Client: My target is a tetratricopeptide repeat protein from Clostridium: MLYKFSVTAKVLLEKTLNKSNINHLDDDIIFLLASSYEANGSKTKATENYDKYILNYNEGSYIQEAYYRAALLYKDININKGKEYANKIIINYPNSIYNNNYVKEIMKL

The starting nanobody, numbered sequentially along its chain, is: EVQLVESGGGLVQAGGSLRLSCVASGIDIGSRLMAWYRQPPGNERDWVATILRKHTLYADSVKGRFTVSRDNAKNTLYLQMNSLEPEDTATYYCWDLLFDIWGQGTLVTVSS

The two are predicted to dock like this:
Amino acid sequence: MLYKFSVTAKVLLEKTLNKSNINHLDDDIIFLLASSYEANGSKTKATENYDKYILNYNEGSYIQEAYYRAALLYKDININKGKEYANKIIINYPNSIYNNNYVKEIMKL
Amino acid sequence: EVQLVESGGGLVQAGGSLRLSCVASGIDIGSRLMAWYRQPPGNERDWVATILRKHTLYADSVKGRFTVSRDNAKNTLYLQMNSLEPEDTATYYCWDLLFDIWGQGTLVTVSS
Repeated sequence: MLYKFSVTAKVLLEKTLNKSNINHLDDDIIFLLASSYEANGSKTKATENYDKYILNYNEGSYIQEAYYRAALLYKDININKGKEYANKIIINYPNSIYNNNYVKEIMKL
Repeated sequence: EVQLVESGGGLVQAGGSLRLSCVASGIDIGSRLMAWYRQPPGNERDWVATILRKHTLYADSVKGRFTVSRDNAKNTLYLQMNSLEPEDTATYYCWDLLFDIWGQGTLVTVSS
């Protein structure tokens, strides 16, 4: 059931952007946008928005999730960037649930 | 193992209220992106509400009647449903985006 309900999340985000001033995108909305693009299989748009989150909100509530999801996406797009983000988890968040076998396997590539 | 368990469903008259609970185990719900969905009898699951750290979003059909909240001390997500209508009859599910996990659901029946 990986993507069926993700379409609903994308529709929700589009409704939110239509009702709010797009110039006031905050950390929650950027993360929701990135994860919604990922869920719909739009890897390029997903990574663009995860990069934006990481750049602007590196101490945000979703920073570990953003590193994790972006690392997995970049594994097949740009392995050096995938390794960079995976390493952030290993070094900065060693006790995180996101410091798992998937992250460690990226580092071996 | 991460699990979500919904409860609080039941039979209620139109115009009534119910509060649904979703108790999480194996993760802290904290500020996680979580949602409520519902599946009316014979239909697909429909989005109801989403909660983030700073935002709460609702489907137009429930806006003003339903409120999502969480209690981190109890590791529980809530859906307060007021002014219930027969069209709200469904099995209600909570969902965690990042693990893509669902609870078993709790049935809400609204009679006229």

Consultant: All structures and effects on binding discussed here are computed rather than measured.

Client: What does Leu52Phe+Leu57Gly do? These CDR2 leucines rest against target Asp28 and Leu12, respectively.

Consultant: The pair is predicted to diminish binding sharply, and no reliable pose emerges. Added bulk at 52 or the lost side chain at 57 could be responsible.

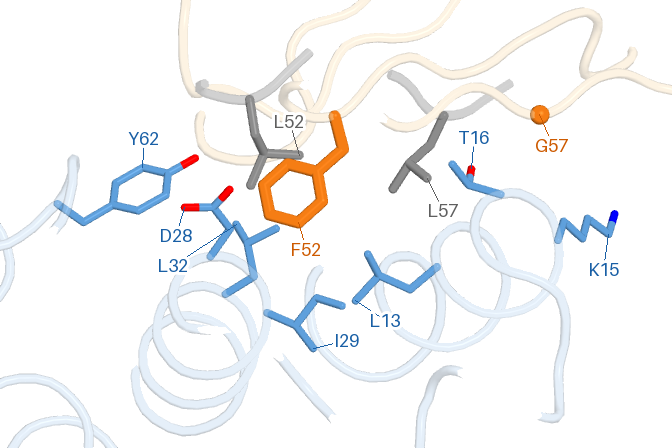
Leu52Phe+Leu57Gly near target Asp28, Ile29 and Leu32, with old side chains gray, new ones orange and target residues blue. Throughout, dashed lines are the polar contacts of just the one model drawn; the description keeps to bonds found in a majority of the models.

Client: And Lys54His? This CDR2 lysine forms salt bridges with target Asp26 and Asp27, and a backbone hydrogen bond with Asp28.

Consultant: The calculation strongly disfavors it and leaves the placement uncertain. Histidine is shorter and mostly neutral, so it probably suits this acidic patch poorly.

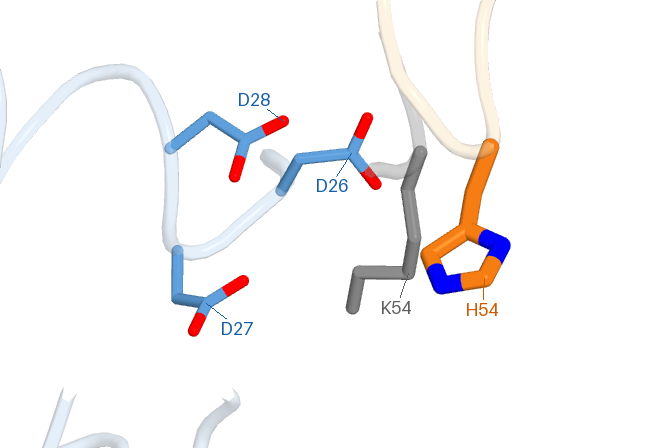
Lys54His beside target Asp26, Asp27 and Asp28.

Client: In CDR3, Leu98 lies against target Glu65 and Arg69. What about Leu98Val?

Consultant: This variant is predicted to bind much more tightly and becomes the baseline. Valine keeps those neighbors, adds target Phe31, Tyr68 and Tyr98, and makes a backbone hydrogen bond with Arg69. Binder Arg32 also gains a hydrogen bond to target Tyr98. A shorter side chain may let the loop settle closer.

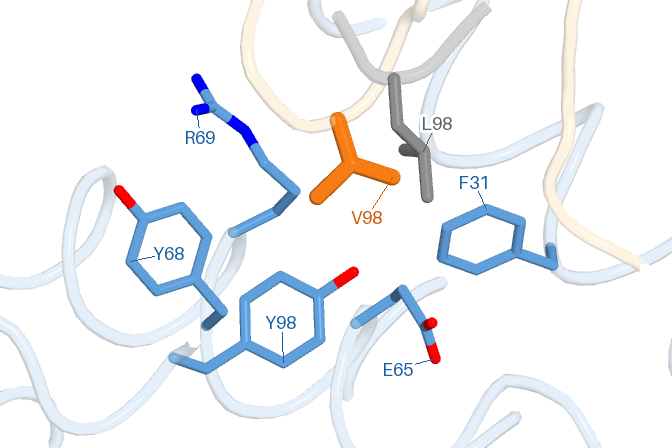
Leu98Val among target Phe31, Glu65, Tyr68, Arg69 and Tyr98.

Client: What about Val98Thr+Phe99Thr? Val98 holds the site just described, and Phe99 meets target Tyr68, Ile97 and Tyr98.

Consultant: Predicted binding falls steeply, with no dependable pose. Small polar side chains probably cover this largely aromatic surface poorly, though their effects cannot be separated.

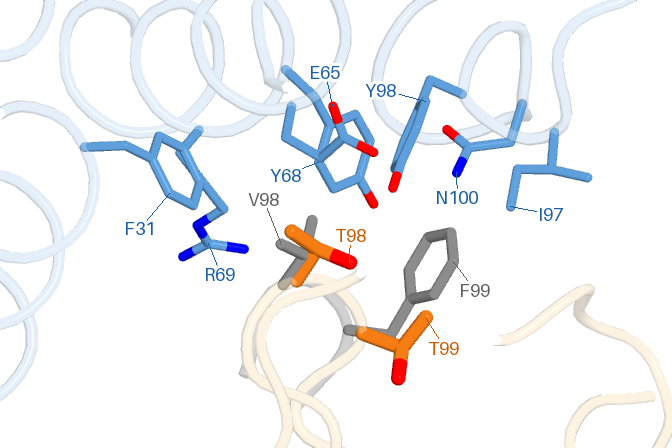
Val98Thr+Phe99Thr overlaid on the baseline pose, near target Tyr68, Ile97 and Tyr98.

Client: How does Leu52Phe fare alone? Leu52 now touches target Asp28, Leu32 and Tyr62.

Consultant: It is heavily disfavored by the calculation, which finds no convincing placement. The space likely fits leucine but not a rigid ring, and this substitution could suffice to explain the earlier result with Leu57Gly.

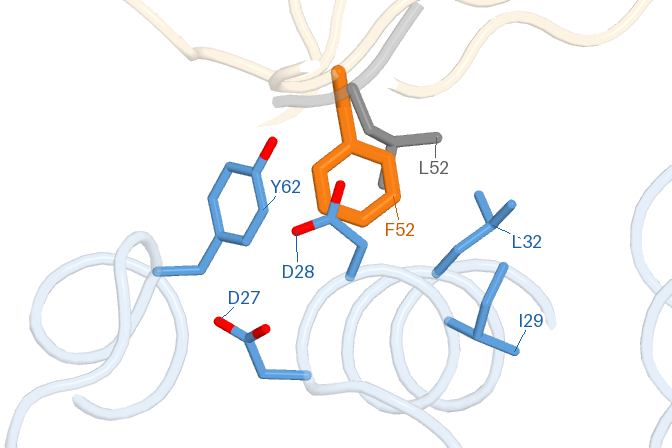
Leu52Phe overlaid on the baseline pose, near target Asp28, Leu32 and Tyr62.

Client: Next is His55Lys+Val98Ile. His55, in CDR2, hydrogen-bonds to target Asp26 and leans on Asp28 and Ile29, while Val98 sits by target Glu65 and Arg69.

Consultant: The variant is predicted to bind more weakly. Lys55 forms salt bridges with target Asp26 and Asp28 but leaves Ile29, and Ile98 keeps valine's contacts. Binder Ser31 loses its backbone hydrogen bond to target Tyr62, and binder Leu52 loses contact with that ring. The extra charge may not repay the disturbed fit.

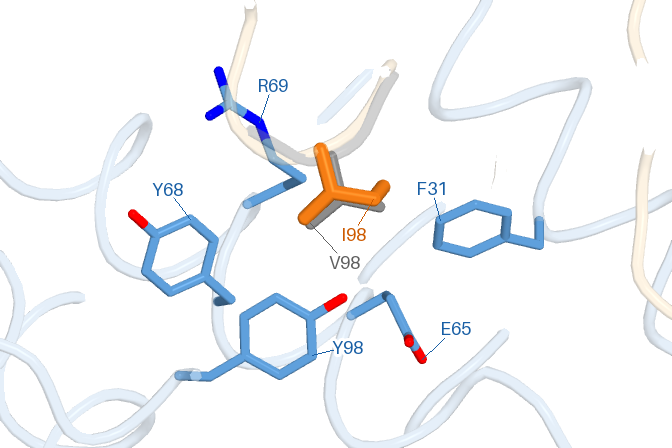
Val98Ile among target Phe31, Glu65, Tyr68, Arg69 and Tyr98.

Client: What happens with Thr50Trp+Arg53Leu in CDR2? Thr50 only grazes target Leu32, and Arg53 hydrogen-bonds to target Ser61 and, through backbone, to Asp28 and Tyr62.

Consultant: Together they are predicted to diminish binding greatly, and the pose is unresolved. Tryptophan may crowd the interface, or leucine may be a poor partner for this polar, acidic region.

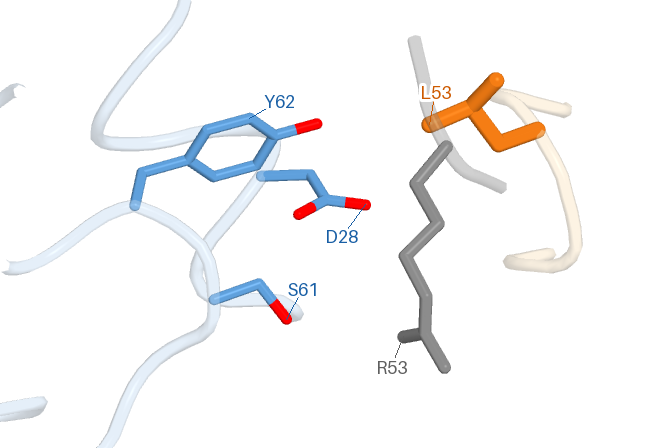
Arg53Leu near target Asp28, Ser61 and Tyr62.

Client: And Lys54Arg+Phe99Thr? Lys54 pairs with target Asp26 and Asp27, and Phe99 rests on target Tyr68, Ile97 and Tyr98.

Consultant: The calculation comes out strongly against it, without a trustworthy pose. Arginine preserves the charge, so suspicion falls on Thr99, which removes hydrophobic surface and also appeared in an earlier disfavored pair.

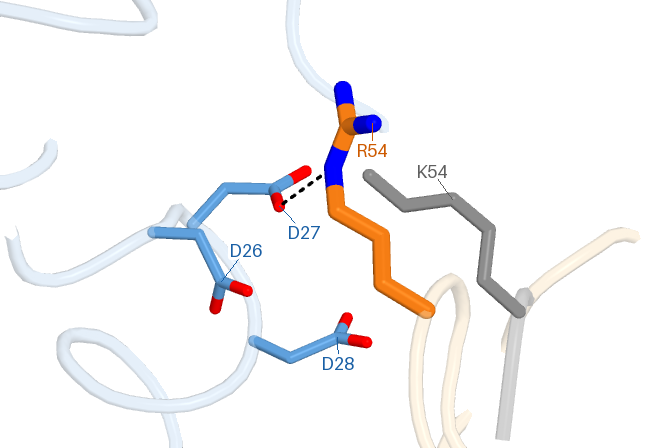
Lys54Arg beside target Asp26, Asp27 and Asp28.

Client: What about Leu97Phe+Phe99Pro? Leu97, in CDR3, contacts target Ser35, and Phe99 still covers target Tyr68, Ile97 and Tyr98.

Consultant: Weaker binding is predicted. Phe97 keeps target Ser35 and reaches Phe5, but Pro99 merely brushes target Tyr98. Losing the hydrophobic cover at 99 plausibly outweighs the new contact.

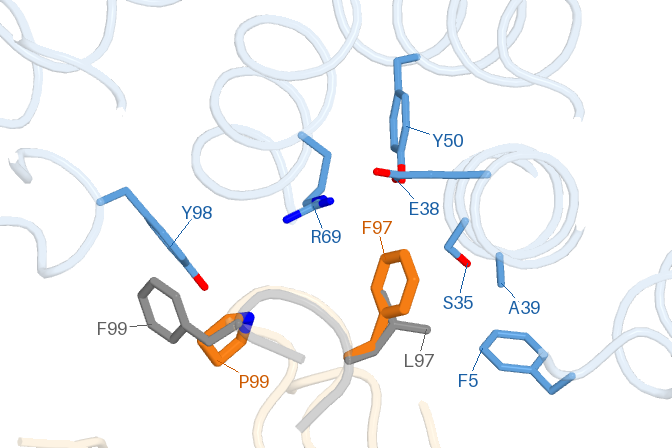
Leu97Phe+Phe99Pro near target Phe5, Ser35 and Tyr98.

Client: How about Lys54Arg+Leu97Gln? Lys54 has its salt bridges to target Asp26 and Asp27, and Leu97 touches target Ser35.

Consultant: This pair is predicted to boost binding, and both substitutions enter the baseline. Gln97 stays against target Ser35 and adds a hydrogen bond to Tyr50. In this model Arg54 retains only the backbone hydrogen bond to target Asp28. Glutamine may suit its hydroxyl-bearing neighbors, but neither substitution can take sole credit.

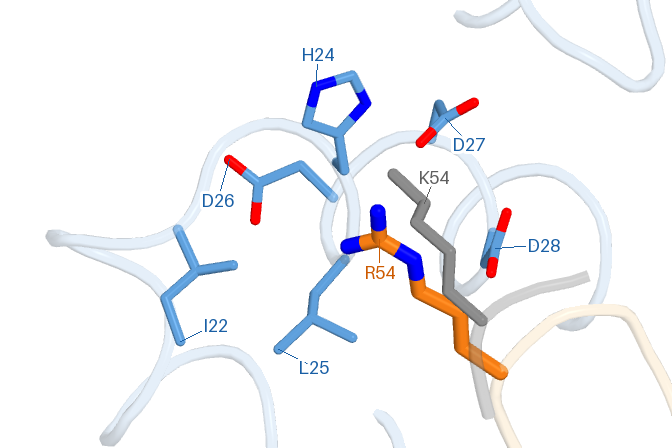
Lys54Arg near target His24, Asp26, Asp27 and Asp28.

Client: What does Arg32Leu+Val98Trp do? Arg32, in CDR1, hydrogen-bonds to target Tyr98, and Val98 nestles among target Glu65, Tyr68, Arg69 and Tyr98.

Consultant: It is predicted to bind far more weakly, with no credible pose. Leucine cannot make arginine's hydrogen bond, and tryptophan is probably too large where valine outperformed leucine.

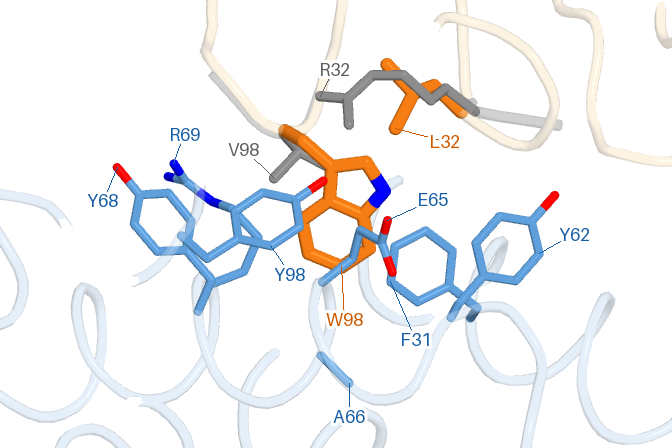
Arg32Leu+Val98Trp overlaid on the baseline pose, near target Glu65, Tyr68, Arg69 and Tyr98.

Client: And Leu52Glu+Leu57Asn? Both leucines now touch target Leu32, and Leu52 also meets Asp28 and Tyr62.

Consultant: A large loss of binding is predicted, and the placement is uncertain. Glutamate would put a negative charge beside target Asp28, and both substitutions remove nonpolar cover from Leu32. Either could matter.

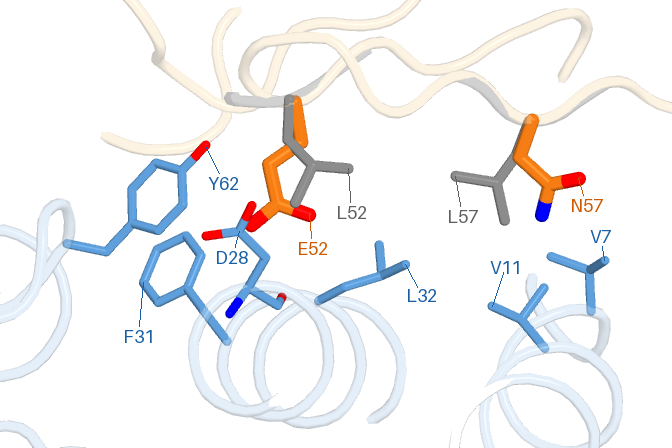
Leu52Glu+Leu57Asn overlaid on the baseline pose, near target Asp28, Leu32 and Tyr62.

Client: What about Thr50Ile+Arg53Lys? Thr50 skims target Phe5 and Leu32. Arg53 now forms salt bridges with target Asp27 and Asp28, besides bonding to Ser61 and Tyr62.

Consultant: Predicted binding is essentially unchanged, so the baseline stays. Ile50 hardly reaches target Leu32. Lys53 lacks the salt bridges but hydrogen-bonds to target Ser61 and, through backbone, to Asp28 and Tyr62, which may be enough.

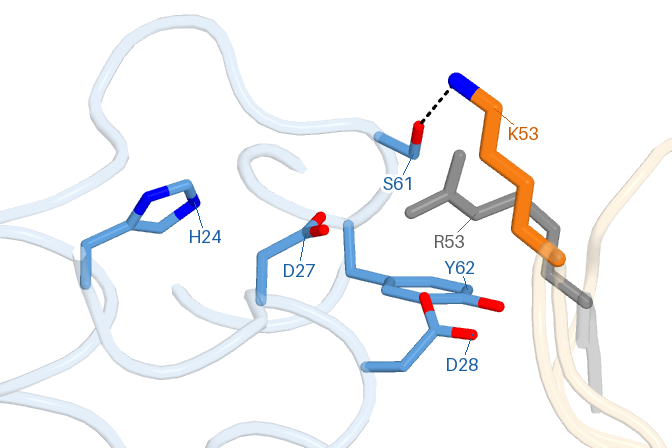
Arg53Lys near target Asp27, Asp28, Ser61 and Tyr62.

Client: Ser31, in CDR1, makes a backbone hydrogen bond with target Tyr62. What does Ser31Leu do?

Consultant: The calculation is indifferent, and serine stays. Leucine makes the same bond, which presumably depends little on the side chain.

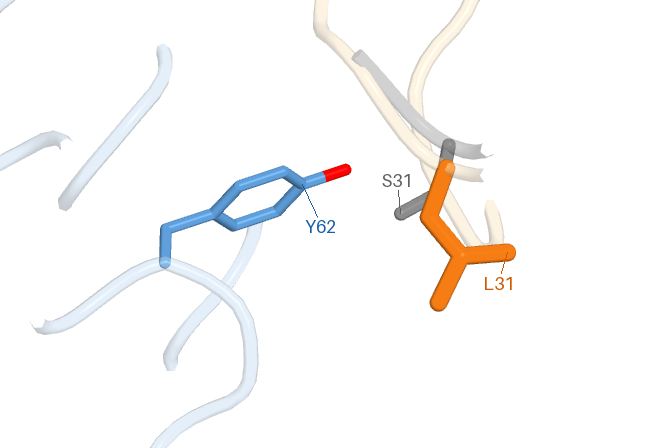
Ser31Leu beside target Tyr62.

Client: And Gln97Gly? The glutamine touches target Ser35 and hydrogen-bonds to Tyr50.

Consultant: It is predicted to bind about as well, and the baseline keeps glutamine. Glycine scarcely contacts target Ser35, and binder Val98 loses its packing against target Tyr68 and Arg69. The contacts do not explain the tie, but the Tyr50 bond appears dispensable.

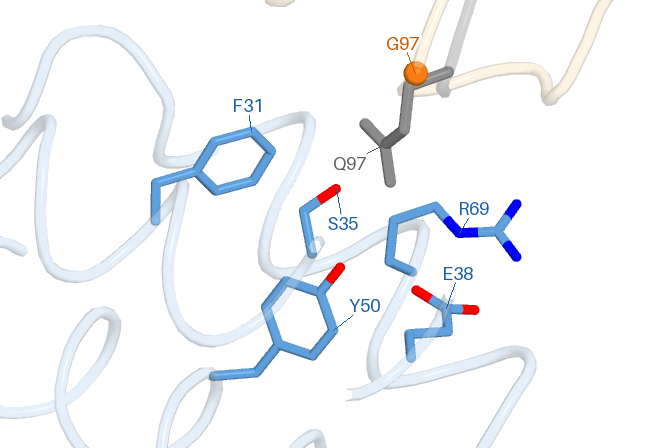
Gln97Gly near target Ser35, Tyr50 and Arg69.

Client: What of Arg53Lys+Gln97Asp? Arg53 engages target Asp27, Asp28, Ser61 and Tyr62, and Gln97 meets target Ser35 and Tyr50.

Consultant: The pair is neither favored nor disfavored, so it is not adopted. The pose shifts, with Asp97 hydrogen-bonding to target Ser35 and making a backbone bond with Tyr3. Lys53 again bonds to target Asp28, Ser61 and Tyr62. One set of polar contacts seems to stand in for another.

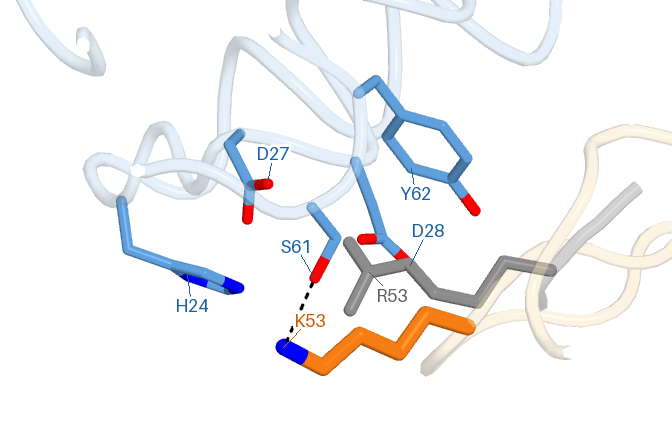
Arg53Lys among target Asp27, Asp28, Ser61 and Tyr62.

Client: How does Val98Ala+Phe99Leu fare? Val98 contacts target Glu65, Tyr68, Arg69 and Tyr98, and Phe99 contacts target Tyr68, Ile97 and Tyr98.

Consultant: The calculation favors it, making it the new baseline. Ala98 keeps target Glu65, Tyr98 and the backbone bond with Arg69, while Leu99 still covers target Ile97 and Tyr98. Binder Arg32 gains a salt bridge to target Glu65. Smaller nonpolar side chains may make room for that pairing, though neither is tested alone.

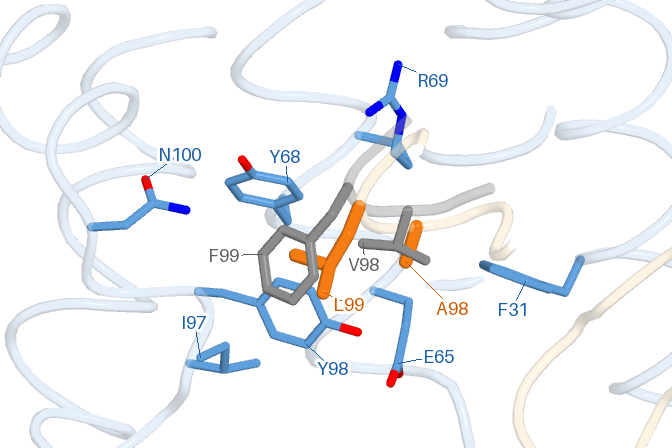
Val98Ala+Phe99Leu near target Glu65, Arg69, Ile97 and Tyr98.

Client: And Leu33Pro+Gln97Val? Leu33, in CDR1, lies on target Phe31 and Leu32. Gln97 now touches target Phe31 and hydrogen-bonds to Ser35 and Tyr50.

Consultant: This is predicted to diminish binding, so the baseline stands. Pro33 keeps target Phe31 but trades Leu32 for Tyr62, and Val97 makes only glancing contacts. Since glycine was tolerated at 97, proline may be the costlier change, although valine's branched shape could also interfere.

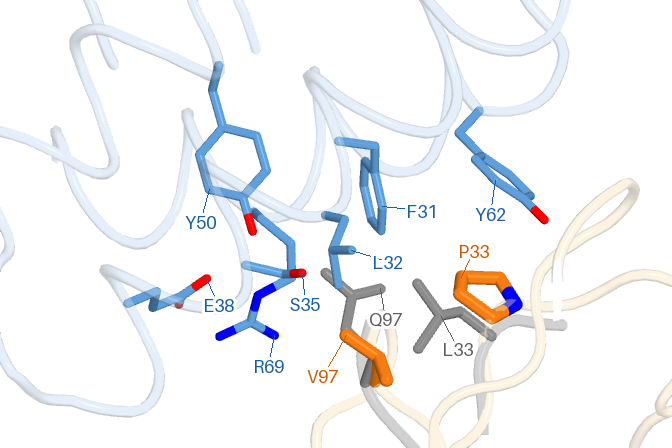
Leu33Pro+Gln97Val near target Phe31, Leu32, Ser35, Tyr50 and Tyr62.

Client: Which design comes out best overall?

Consultant: The one carrying Lys54Arg+Leu97Gln+Leu98Ala+Phe99Leu relative to the start. It is predicted to bind much more tightly than the starting nanobody, with a confidently modelled interface.

Its sequence is: EVQLVESGGGLVQAGGSLRLSCVASGIDIGSRLMAWYRQPPGNERDWVATILRRHTLYADSVKGRFTVSRDNAKNTLYLQMNSLEPEDTATYYCWDQALDIWGQGTLVTVSS

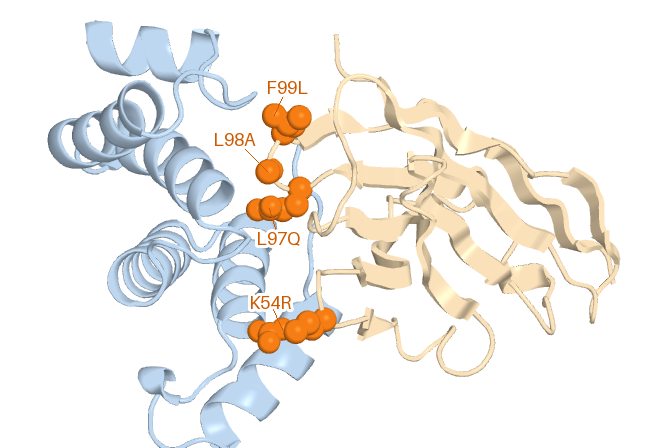
The final complex, with the target pale blue, the binder pale orange and side chains that differ from the start as orange spheres.

Client: What does this target want from a binder?

Consultant: The predictions favor positive side chains facing target Asp26, Asp27 and Asp28. Arginine or lysine serves at binder positions 53 and 54, and in the final model both arginines form salt bridges there, with His55 bonding to Asp26. They also favor keeping binder Leu33, Leu52 and Leu57 over the nonpolar patch around target Leu32.

In CDR3, they favor a small nonpolar residue at 98 and leucine or phenylalanine at 99, against target Ile97 and Tyr98. Nearby, binder Arg32 links target Glu65 and Tyr98. Binder positions 31 and 97 are more forgiving, with glutamine at 97 a reasonable match for target Ser35 and Tyr50.

The clearest things to avoid are phenylalanine at 52, histidine at 54 and a return to leucine at 98. On evidence from paired substitutions only, the predictions also argue against tryptophan at 50 or 98, glutamate at 52, leucine at 32 or 53, proline at 33, and threonine or proline at 99.